Computed effects of mutations in a helical minibinder against an ArsR/SmtB family transcription factor

The target was an ArsR/SmtB family transcription factor from Oceanospirillales, possibly represented by only one of its domains. Proteins of this family are typically small DNA-binding repressors. All structures and binding effects described here were computed; none was measured.

Target sequence: MTENQLQSDTPTFGTEAARLFRCLGDSTRLSLMLLIQEQGELCVCELTEALQLSQPKISRHLAQLRQCGLVEDRRQGQWVFYRLPDSLPGWMGRVLAATAAGQARMIEPAIQRLEVMQNRPERCC

The site combined a short stretch around Gln37 to Glu41, a long helix running from Gly90 to Glu115, and a loop from Asn119 to Cys125. Its chemistry was mixed. Glu38, Glu108, Glu115 and Glu122 were acidic, Arg83, Arg94, Arg120 and Arg123 were basic, and Ala97, Ala100, Ala101 and Ala104 formed a small, nonpolar strip along the long helix.

The binder was an 87-residue minibinder that met this site mainly with its first two helices. Each mutant below was built on the current lead, meaning the best design up to that point, and was compared with it.

Starting binder sequence: NIRRIIRKIRRIRRKIYRALVSLPEDIADIFLRVLRRIARAVRRAVSARRRGRDPRYESALRRILRVLEAILEYLRPRQRLLRRILN

Here is the predicted structure of the unmutated complex.
């Protein structure tokens, strides 16, 4: 009980930020975040096509992003879609927006591959 | 032309992201939530178009484009004013 209180998630300035930036400190995970932000939501098959990486690699990075709270998933039938969570801290949303504004070319080839991809999942309402 | 509309939407969204950087946090965060919902709406419209051609997809995308243009027009003068006040 006392140990848990001393190690509780009482916010100390900088601790959450450092954890989130460590999670973003990978070119693949940053690209995933920018693609998901740009596209609204994406599944593993779309991200695999966009980044031309193996499905196990994409899934591993998505799990890391989910664990640090930067993405959430939603299920629709057989599909799992990843999106930015509504609980995303506002300042992190602003960091991602600034990154998208300054580094738009980083994901442009991936966006072009998505535009011509034929077997994208349905998104029924 | 649907591809042309989508490219315009992407360009205007990037400009909005730049404009938001210099705004008060609570205002920027509201628009960021709106932009996330708009990105999801674009995704749904494009998905519905791929299943069958329906003129409603194009109309929905054109409405989204007009909303984004209005947001950008609203933000640009306020961005410049706030920078002058804070400097």
């Amino acid at each position: 009980m006392t140990e848990n209180q001393l190690q509780s998630d009482t916010p100390t300035f900088g601790t959450e930020a450092a954890r989130l930036f460590r999670c973003l400190g990978d070119s693949t995970r940053l690209s995933l975040m920018l693609l998901i932000q740009e596209q609204g939501e994406l599944c593993v098959c779309e991200l695999t096509e966009a980044l031309q990486l193996s499905q196990p690699k994409i899934s591993r990075h998505l799990a890391q992003l989910r664990q640090c709270g930067l993405v959430e998933d939603r299920r629709q039938g057989q599909w799992v879609f990843y999106r930015l969570p509504d609980s995303l801290p506002g300042w992190m949303g602003r960091v991602l927006a600034a990154t998208a504004a300054g580094q738009a070319r980083m994901i442009e080839p991936a966006i072009q591959r998505l535009e011509v991809m034929q077997n994208r999942p349905e998104r029924c309402c | 032309n649907i591809r042309r509309i989508i490219r315009k939407i992407r360009r205007i969204r990037r400009k909005i992201y730049r404009a938001l950087v210099s705004l008060p946090e609570d205002i920027a965060d509201i628009f960021l939530r709106v932009l996330r919902r708009i990105a999801r709406a674009v995704r749904r419209a494009v998905s519905a178009r791929r299943r069958g051609r329906d003129p409603r997809y194009e109309s929905a995308l054109r409405r989204i484009l007009r909303v984004l243009e209005a947001i950008l027009e609203y933000l640009r003068p306020r961005q410049r004013l706030l920078r002058r006040i804070l400097n």

(1) The first mutant carried four mutations in the second binder helix: serine in place of Ala39, isoleucine in place of Ser47, glutamate in place of Arg50 and lysine in place of Arg51. Ser47 had touched target Arg123, Arg50 had lain close to target Arg120, and Arg51 had paired with target Glu122. What the four mutations did together, basically, was boost predicted binding, and the mutant became the current lead. Ile47 packed against target Arg120 and Arg123, while Lys51 stayed on Glu122 and bonded to the backbone of Arg120. Removing the positive charge of Arg50 from beside Arg120 may have helped, but the four effects could not be separated.

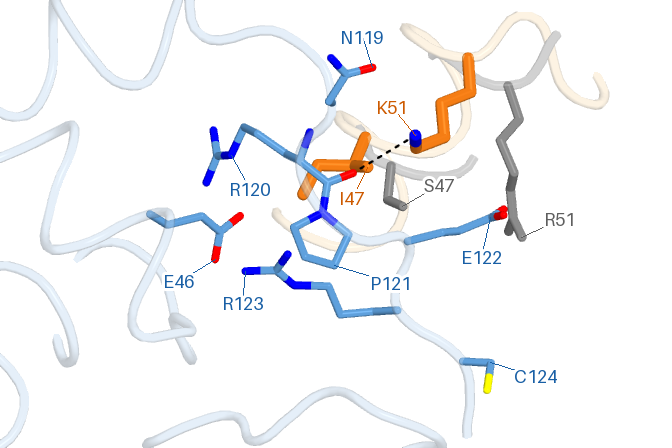
Isoleucine in place of Ser47 and lysine in place of Arg51 (new side chains orange, old ones gray), with target residues including Arg120, Glu122 and Arg123 in blue. In every panel, a dashed line is a polar contact in that particular model; only those that persist from model to model count as bonds in the text.

(2) The second mutant had alanine in place of Arg13, in the first binder helix. Arg13 had formed a salt bridge with target Glu38 and a hydrogen bond to that residue's backbone. Per the model, this mutation probably lowered affinity for the target by a large margin, so the lead was kept. Ala13 made no lasting contact with the target. The likely reason was the loss of a positive charge facing Glu38.

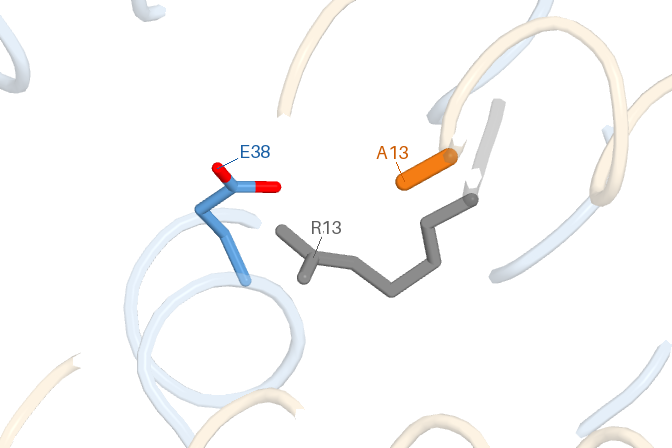
Alanine in place of Arg13, beside target Glu38.

(3) The next mutant combined leucine in place of Arg10, alanine in place of Glu25, leucine in place of Arg43 and glutamine in place of Arg53. Arg10 had bridged target Glu38 and Glu108, Glu25 had paired with target Arg94, Arg43 had bonded to target Gln39, and Arg53 had paired with target Glu122. This was a combination that, by prediction, tended to worsen binding, and it was not carried forward. Leu43 packed on target Glu41 and Arg123, and Gln53 kept a hydrogen bond to Glu122, but the salt bridges at the mutated positions were gone. Their combined loss probably mattered, though no single mutation could be blamed.

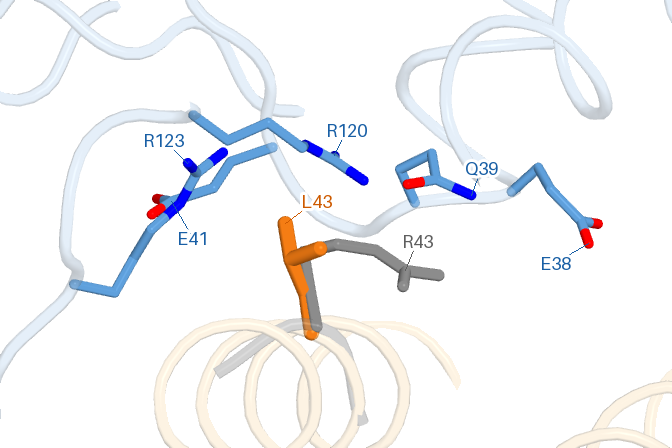
Leucine in place of Arg43, with target Gln39, Glu41, Arg120 and Arg123 among the residues drawn.

(4) Tyrosine was then placed in place of Glu25, near the start of the second binder helix, where the glutamate had formed a salt bridge with target Arg94. Once this mutation was made, the binder was predicted to grip the target far more loosely than the current lead did, and the lead stood. Tyr25 packed on target Gly90 and Trp91 and bonded to their backbone, yet binder Asp29 also lost its salt bridge with Arg94. The new contacts probably did not repay the loss of negative charge beside that arginine.

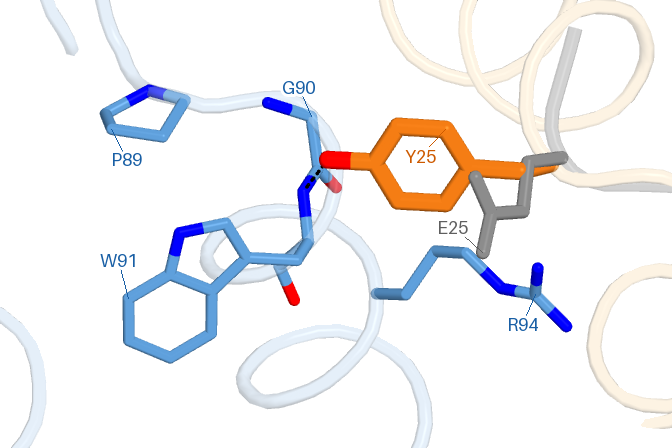
Tyrosine in place of Glu25, near target Gly90, Trp91 and Arg94.

(5) Four mutations were combined next: valine in place of Arg14, valine in place of Tyr17, glutamine in place of Ala28 and histidine in place of Glu50. Tyr17 had packed on target Gln37, Ala97 and Ala100, whereas the other three had made only slight contacts. What this combination did, basically, was reduce predicted binding, and the lead was retained. Val17 kept only Ala97, Val14 packed on Ala101, Gln28 packed on Arg94, and His50 bonded to the backbone of Glu115. The smaller side chain at position 17 may have cost useful packing, but the mutations were not tested apart.

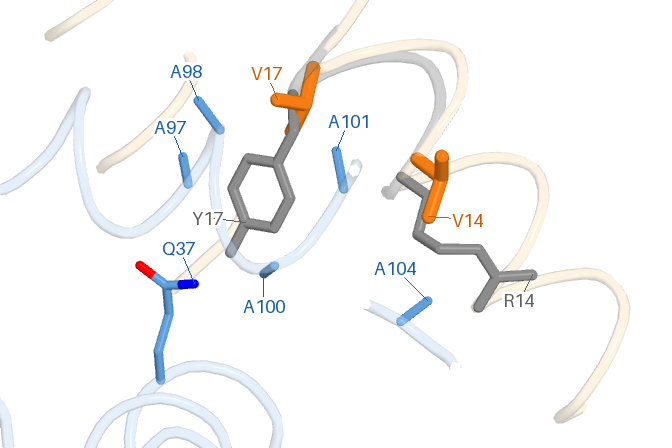
Valine in place of Arg14 and valine in place of Tyr17, facing target Gln37 and the alanines from Ala97 to Ala104.

(6) Leucine in place of Arg14 was tried alone. The arginine had only brushed target Ala100, Ala101 and Ala104. Per the model, this mutation probably raised affinity for the target, and the mutant became the current lead. Leu14 packed on Ala100, and binder Arg7 gained a salt bridge with target Glu115. A nonpolar side chain plausibly suited the alanine strip better than a charged one.

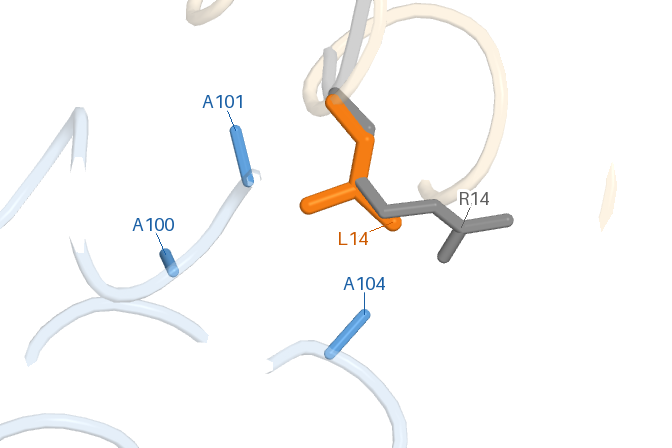
Leucine in place of Arg14, against target Ala100, Ala101 and Ala104.

(7) The seventh mutant had tryptophan in place of Arg40, in the second binder helix. Arg40 had packed on target Gly40 and Arg83, with its positive charge close to that of Arg83. This mutation was predicted to worsen binding, and it was discarded. Trp40 kept both contacts and added target Arg123, while binder Arg43 shifted from Gln39 towards Glu41 and Glu46. The contacts at position 40 did not explain the decline; disturbance of neighbouring residues was one possibility.

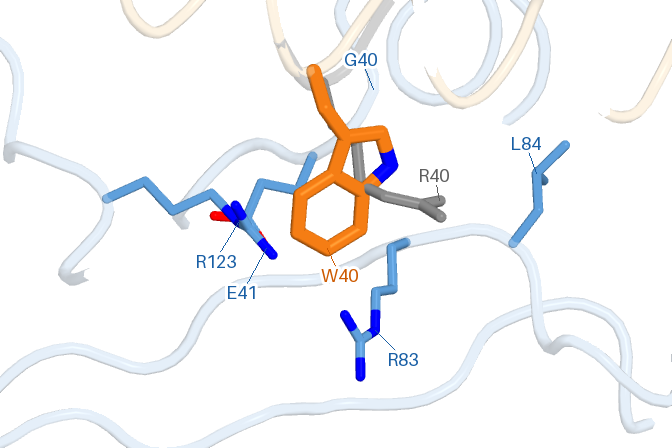
Tryptophan in place of Arg40, with target Gly40, Arg83 and Arg123 among the residues drawn.

(8) The next mutant held lysine in place of Arg10, lysine in place of Arg13, aspartate in place of Glu25 and asparagine in place of Leu32. The two arginines had paired with target Glu38, and Arg10 also with Glu108; Glu25 had paired with target Arg94, and Leu32 had packed on target Gly93 and Arg94. Once these mutations were made, the binder was predicted to grip the target about as tightly as the current lead did, which was therefore left unchanged. Lys10 kept Glu108, Lys13 bonded to the backbone of Glu38, Asp25 kept Arg94, and Asn32 bonded to the backbone of Gly93. Conserving charge at three of the positions probably limited the damage.

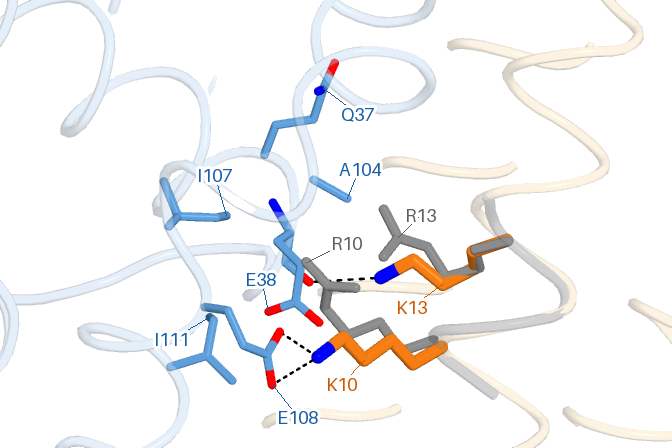
Lysine in place of Arg10 and lysine in place of Arg13, near target Glu38, Glu108 and Ile111.

(9) Glutamine was placed in place of Arg7, which had formed a salt bridge with target Glu115. What this mutation did, basically, was leave predicted binding as it was, and the lead was not replaced. Gln7 held no steady contact with the target. The salt bridge was therefore probably dispensable in this setting.

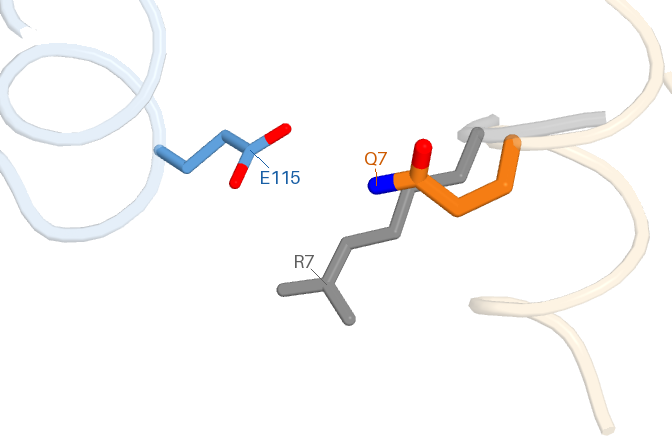
Glutamine in place of Arg7, beside target Glu115.

(10) Four mutations in the second binder helix followed: phenylalanine in place of Leu32, lysine in place of Arg40, threonine in place of Ile47 and valine in place of Ala48. Leu32 had packed on target Gly93 and Arg94, Arg40 on Gly40 and Arg83, and Ile47 on Arg120, Glu122 and Arg123; Ala48 had lain near Glu122. Per the model, the combination probably lowered affinity for the target greatly, and the lead was kept. The binder could not be placed reliably on the target, so the new contacts could not be read and the cause remained open.

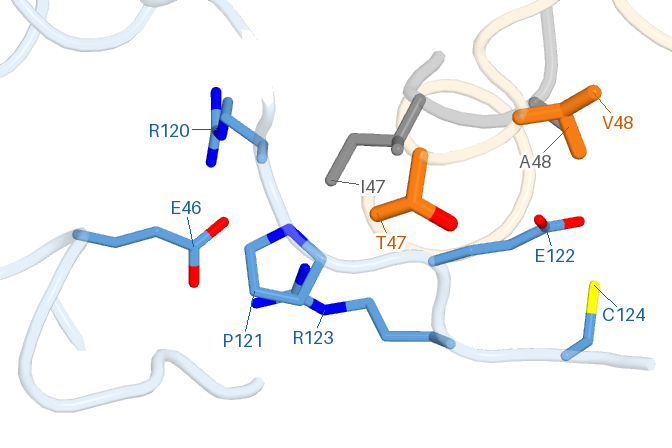
Threonine in place of Ile47 and valine in place of Ala48, with target Arg120, Glu122 and Arg123 among the residues drawn.

(11) Glutamate was tried in place of Lys51, which had packed on target Glu122 and bonded to the backbone of Arg120. This mutation was predicted to worsen binding, and it was not adopted. Glu51 came only near target Pro121, and binder Arg43 again moved from Gln39 towards Glu41 and Glu46. A negative charge was probably unwelcome so close to Glu122.

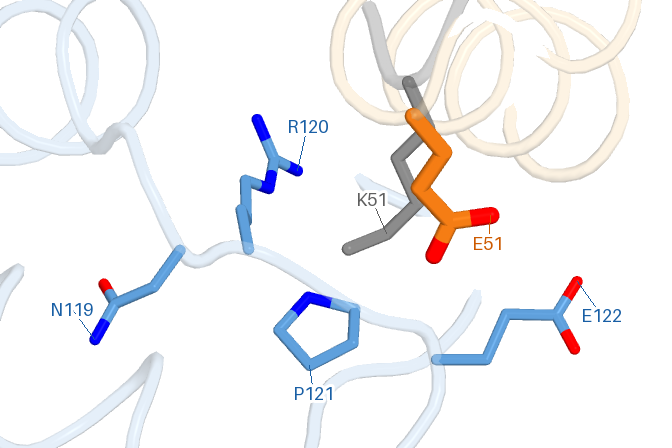
Glutamate in place of Lys51, near target Arg120, Pro121 and Glu122.

(12) Histidine then took the place of Arg3, near the start of the first binder helix, where the arginine had lain loosely against target Glu115 and Val116. Once this mutation was made, the binder was predicted to grip the target about as tightly as the current lead did, and the lead remained. His3 stayed loosely near Glu115. With so little contact before or after, a small effect was unsurprising.

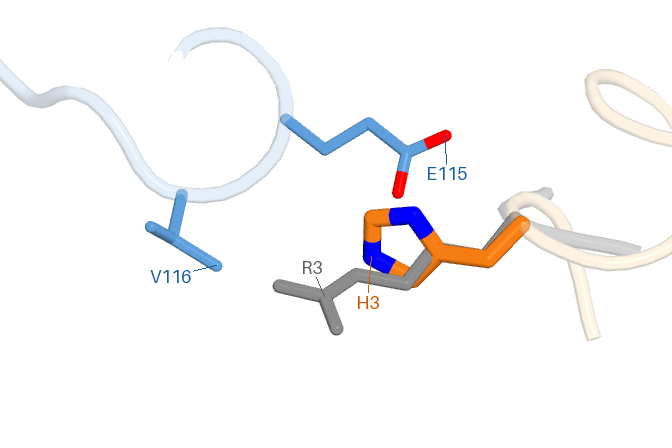
Histidine in place of Arg3, near target Glu115 and Val116.

(13) Glutamate was placed in place of Asp29, which had packed on target Gly90 and paired with target Arg94. What this mutation did, basically, was leave predicted binding unchanged, and the lead was kept. Glu29 still packed on Gly90, but both it and Glu25 lacked a salt bridge with Arg94. The backbones of binder Leu20, Val21 and Leu23 now bonded to Arg94 instead, which may have compensated.

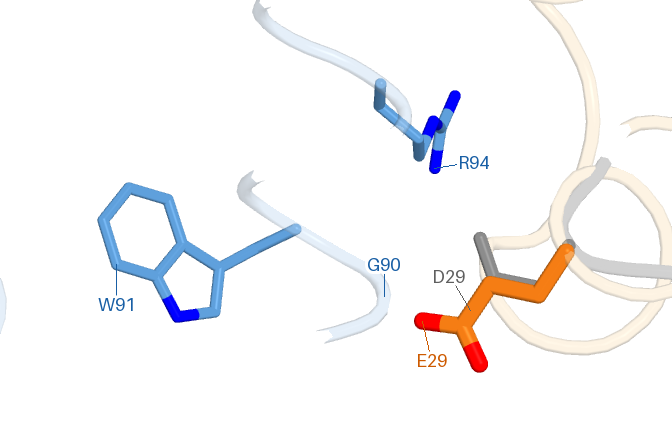
Glutamate in place of Asp29, near target Gly90, Trp91 and Arg94.

(14) The next mutant restored arginine in place of Leu14 and added asparagine in place of Asp29, glutamine in place of Arg43 and tyrosine in place of Arg44. Leu14 had packed on target Ala100, Asp29 had paired with Arg94, Arg43 had bonded to Gln39, and Arg44 had packed on Arg123 and Cys125. Per the model, the combination probably lowered affinity for the target, and it was set aside. Arg14 only brushed the alanines, and Asn29 kept Gly90 alone. Gln43 bonded to Gln39, Glu41 and Arg123, while Tyr44 kept Arg123. Losing the nonpolar contact at position 14 may have contributed, but the mutations were not separated.

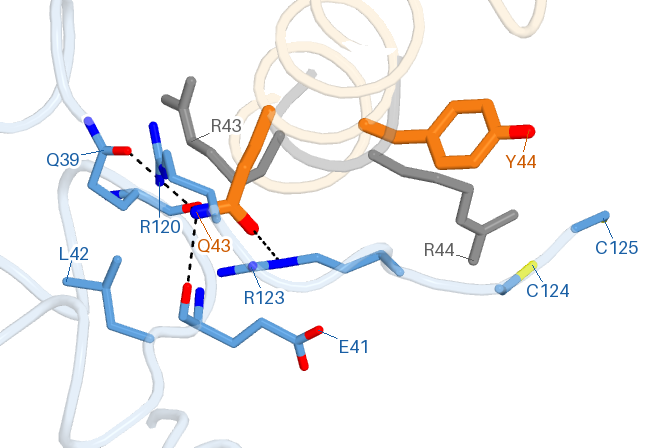
Glutamine in place of Arg43 and tyrosine in place of Arg44, with target Gln39, Glu41, Arg123 and Cys125 among the residues drawn.

(15) Threonine was tried alone in place of Arg43, which had packed on and bonded to target Gln39 while lying close to the like charge of target Arg120. This mutation was predicted to improve binding, and the mutant became the current lead. Thr43 kept a hydrogen bond to the backbone of Gln39. The gain came despite the loss of salt bridges from binder Glu25 and Asp29 to Arg94, which bonded instead to the backbones of Leu20, Val21 and Leu23. Relief of the repulsion near Arg120 was a plausible reason.

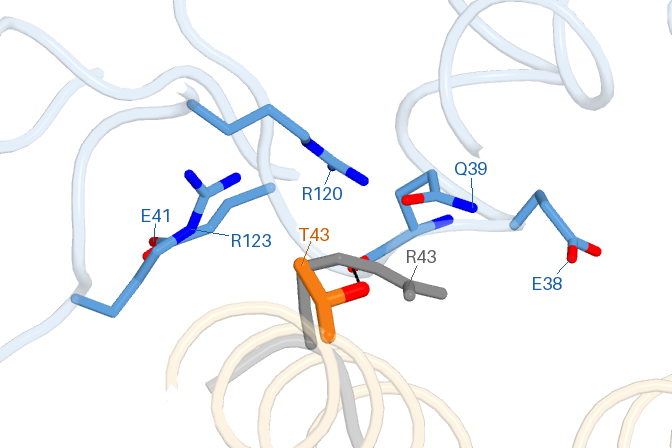
Threonine in place of Arg43, with target Gln39, Glu41 and Arg120 among the residues drawn.

(16) Tyrosine was placed in place of Leu20, near the end of the first binder helix, where the leucine's backbone had bonded to target Arg94. Once this mutation was made, the binder was predicted to grip the target more loosely than the current lead did, and the lead was unchanged. Tyr20 packed on Arg94 and Ala97, and the salt bridges from Glu25 and Asp29 returned, but the backbone bonds from Val21 and Leu23 disappeared. The bulkier side chain may have disturbed that local arrangement.

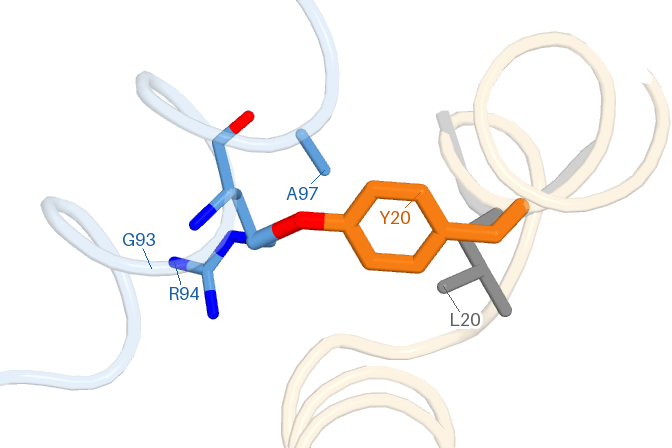
Tyrosine in place of Leu20, near target Gly93, Arg94 and Ala97.

The best design overall was the mutant with threonine at position 43. It differed from the starting binder by Leu14, Ser39, Thr43, Ile47, Glu50 and Lys51, and its predicted binding was far better.

Final binder sequence: NIRRIIRKIRRIRLKIYRALVSLPEDIADIFLRVLRRISRAVTRAVIAREKGRDPRYESALRRILRVLEAILEYLRPRQRLLRRILN

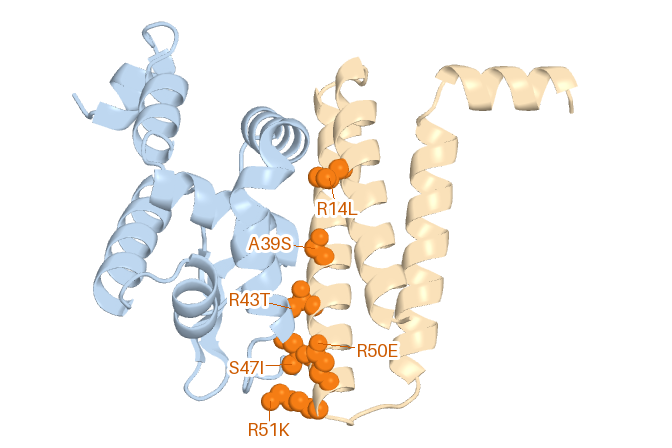
The whole final complex, with the target pale blue, the binder pale orange and the side chains that differ from the start shown as orange spheres.

Taken together, the predictions favored a binder that matched the target's charges region by region. Facing target Glu38 and Glu108, positions 10 and 13 called for basic side chains. Arg13 had the clearest support, since alanine there was very costly, while lysine at both positions was tolerated within a combination. Near target Arg94, position 25 favored an acid: tyrosine was strongly disfavored, although a direct salt bridge was not always needed. Aspartate and glutamate served equally well at position 29.

Along the alanine strip, the predictions favored leucine over arginine at position 14, and probably tyrosine over valine at position 17. Leucine was preferred to tyrosine at position 20. Against the loop, Lys51 was favored over glutamate beside target Glu122. Ile47 packed well there, but its own contribution was never isolated. Threonine at position 43 was preferred to arginine, in keeping with avoiding excess positive charge near target Arg120.

Positions 3 and 7 tolerated change and seemed to offer little leverage. The main things to avoid were removing the basic side chain that faces Glu38, replacing the acid at position 25 with a bulky neutral ring, and placing an acid beside Glu122. Added contact was no guarantee of improvement, as tryptophan at position 40 and tyrosine at positions 20 and 25 showed in the model.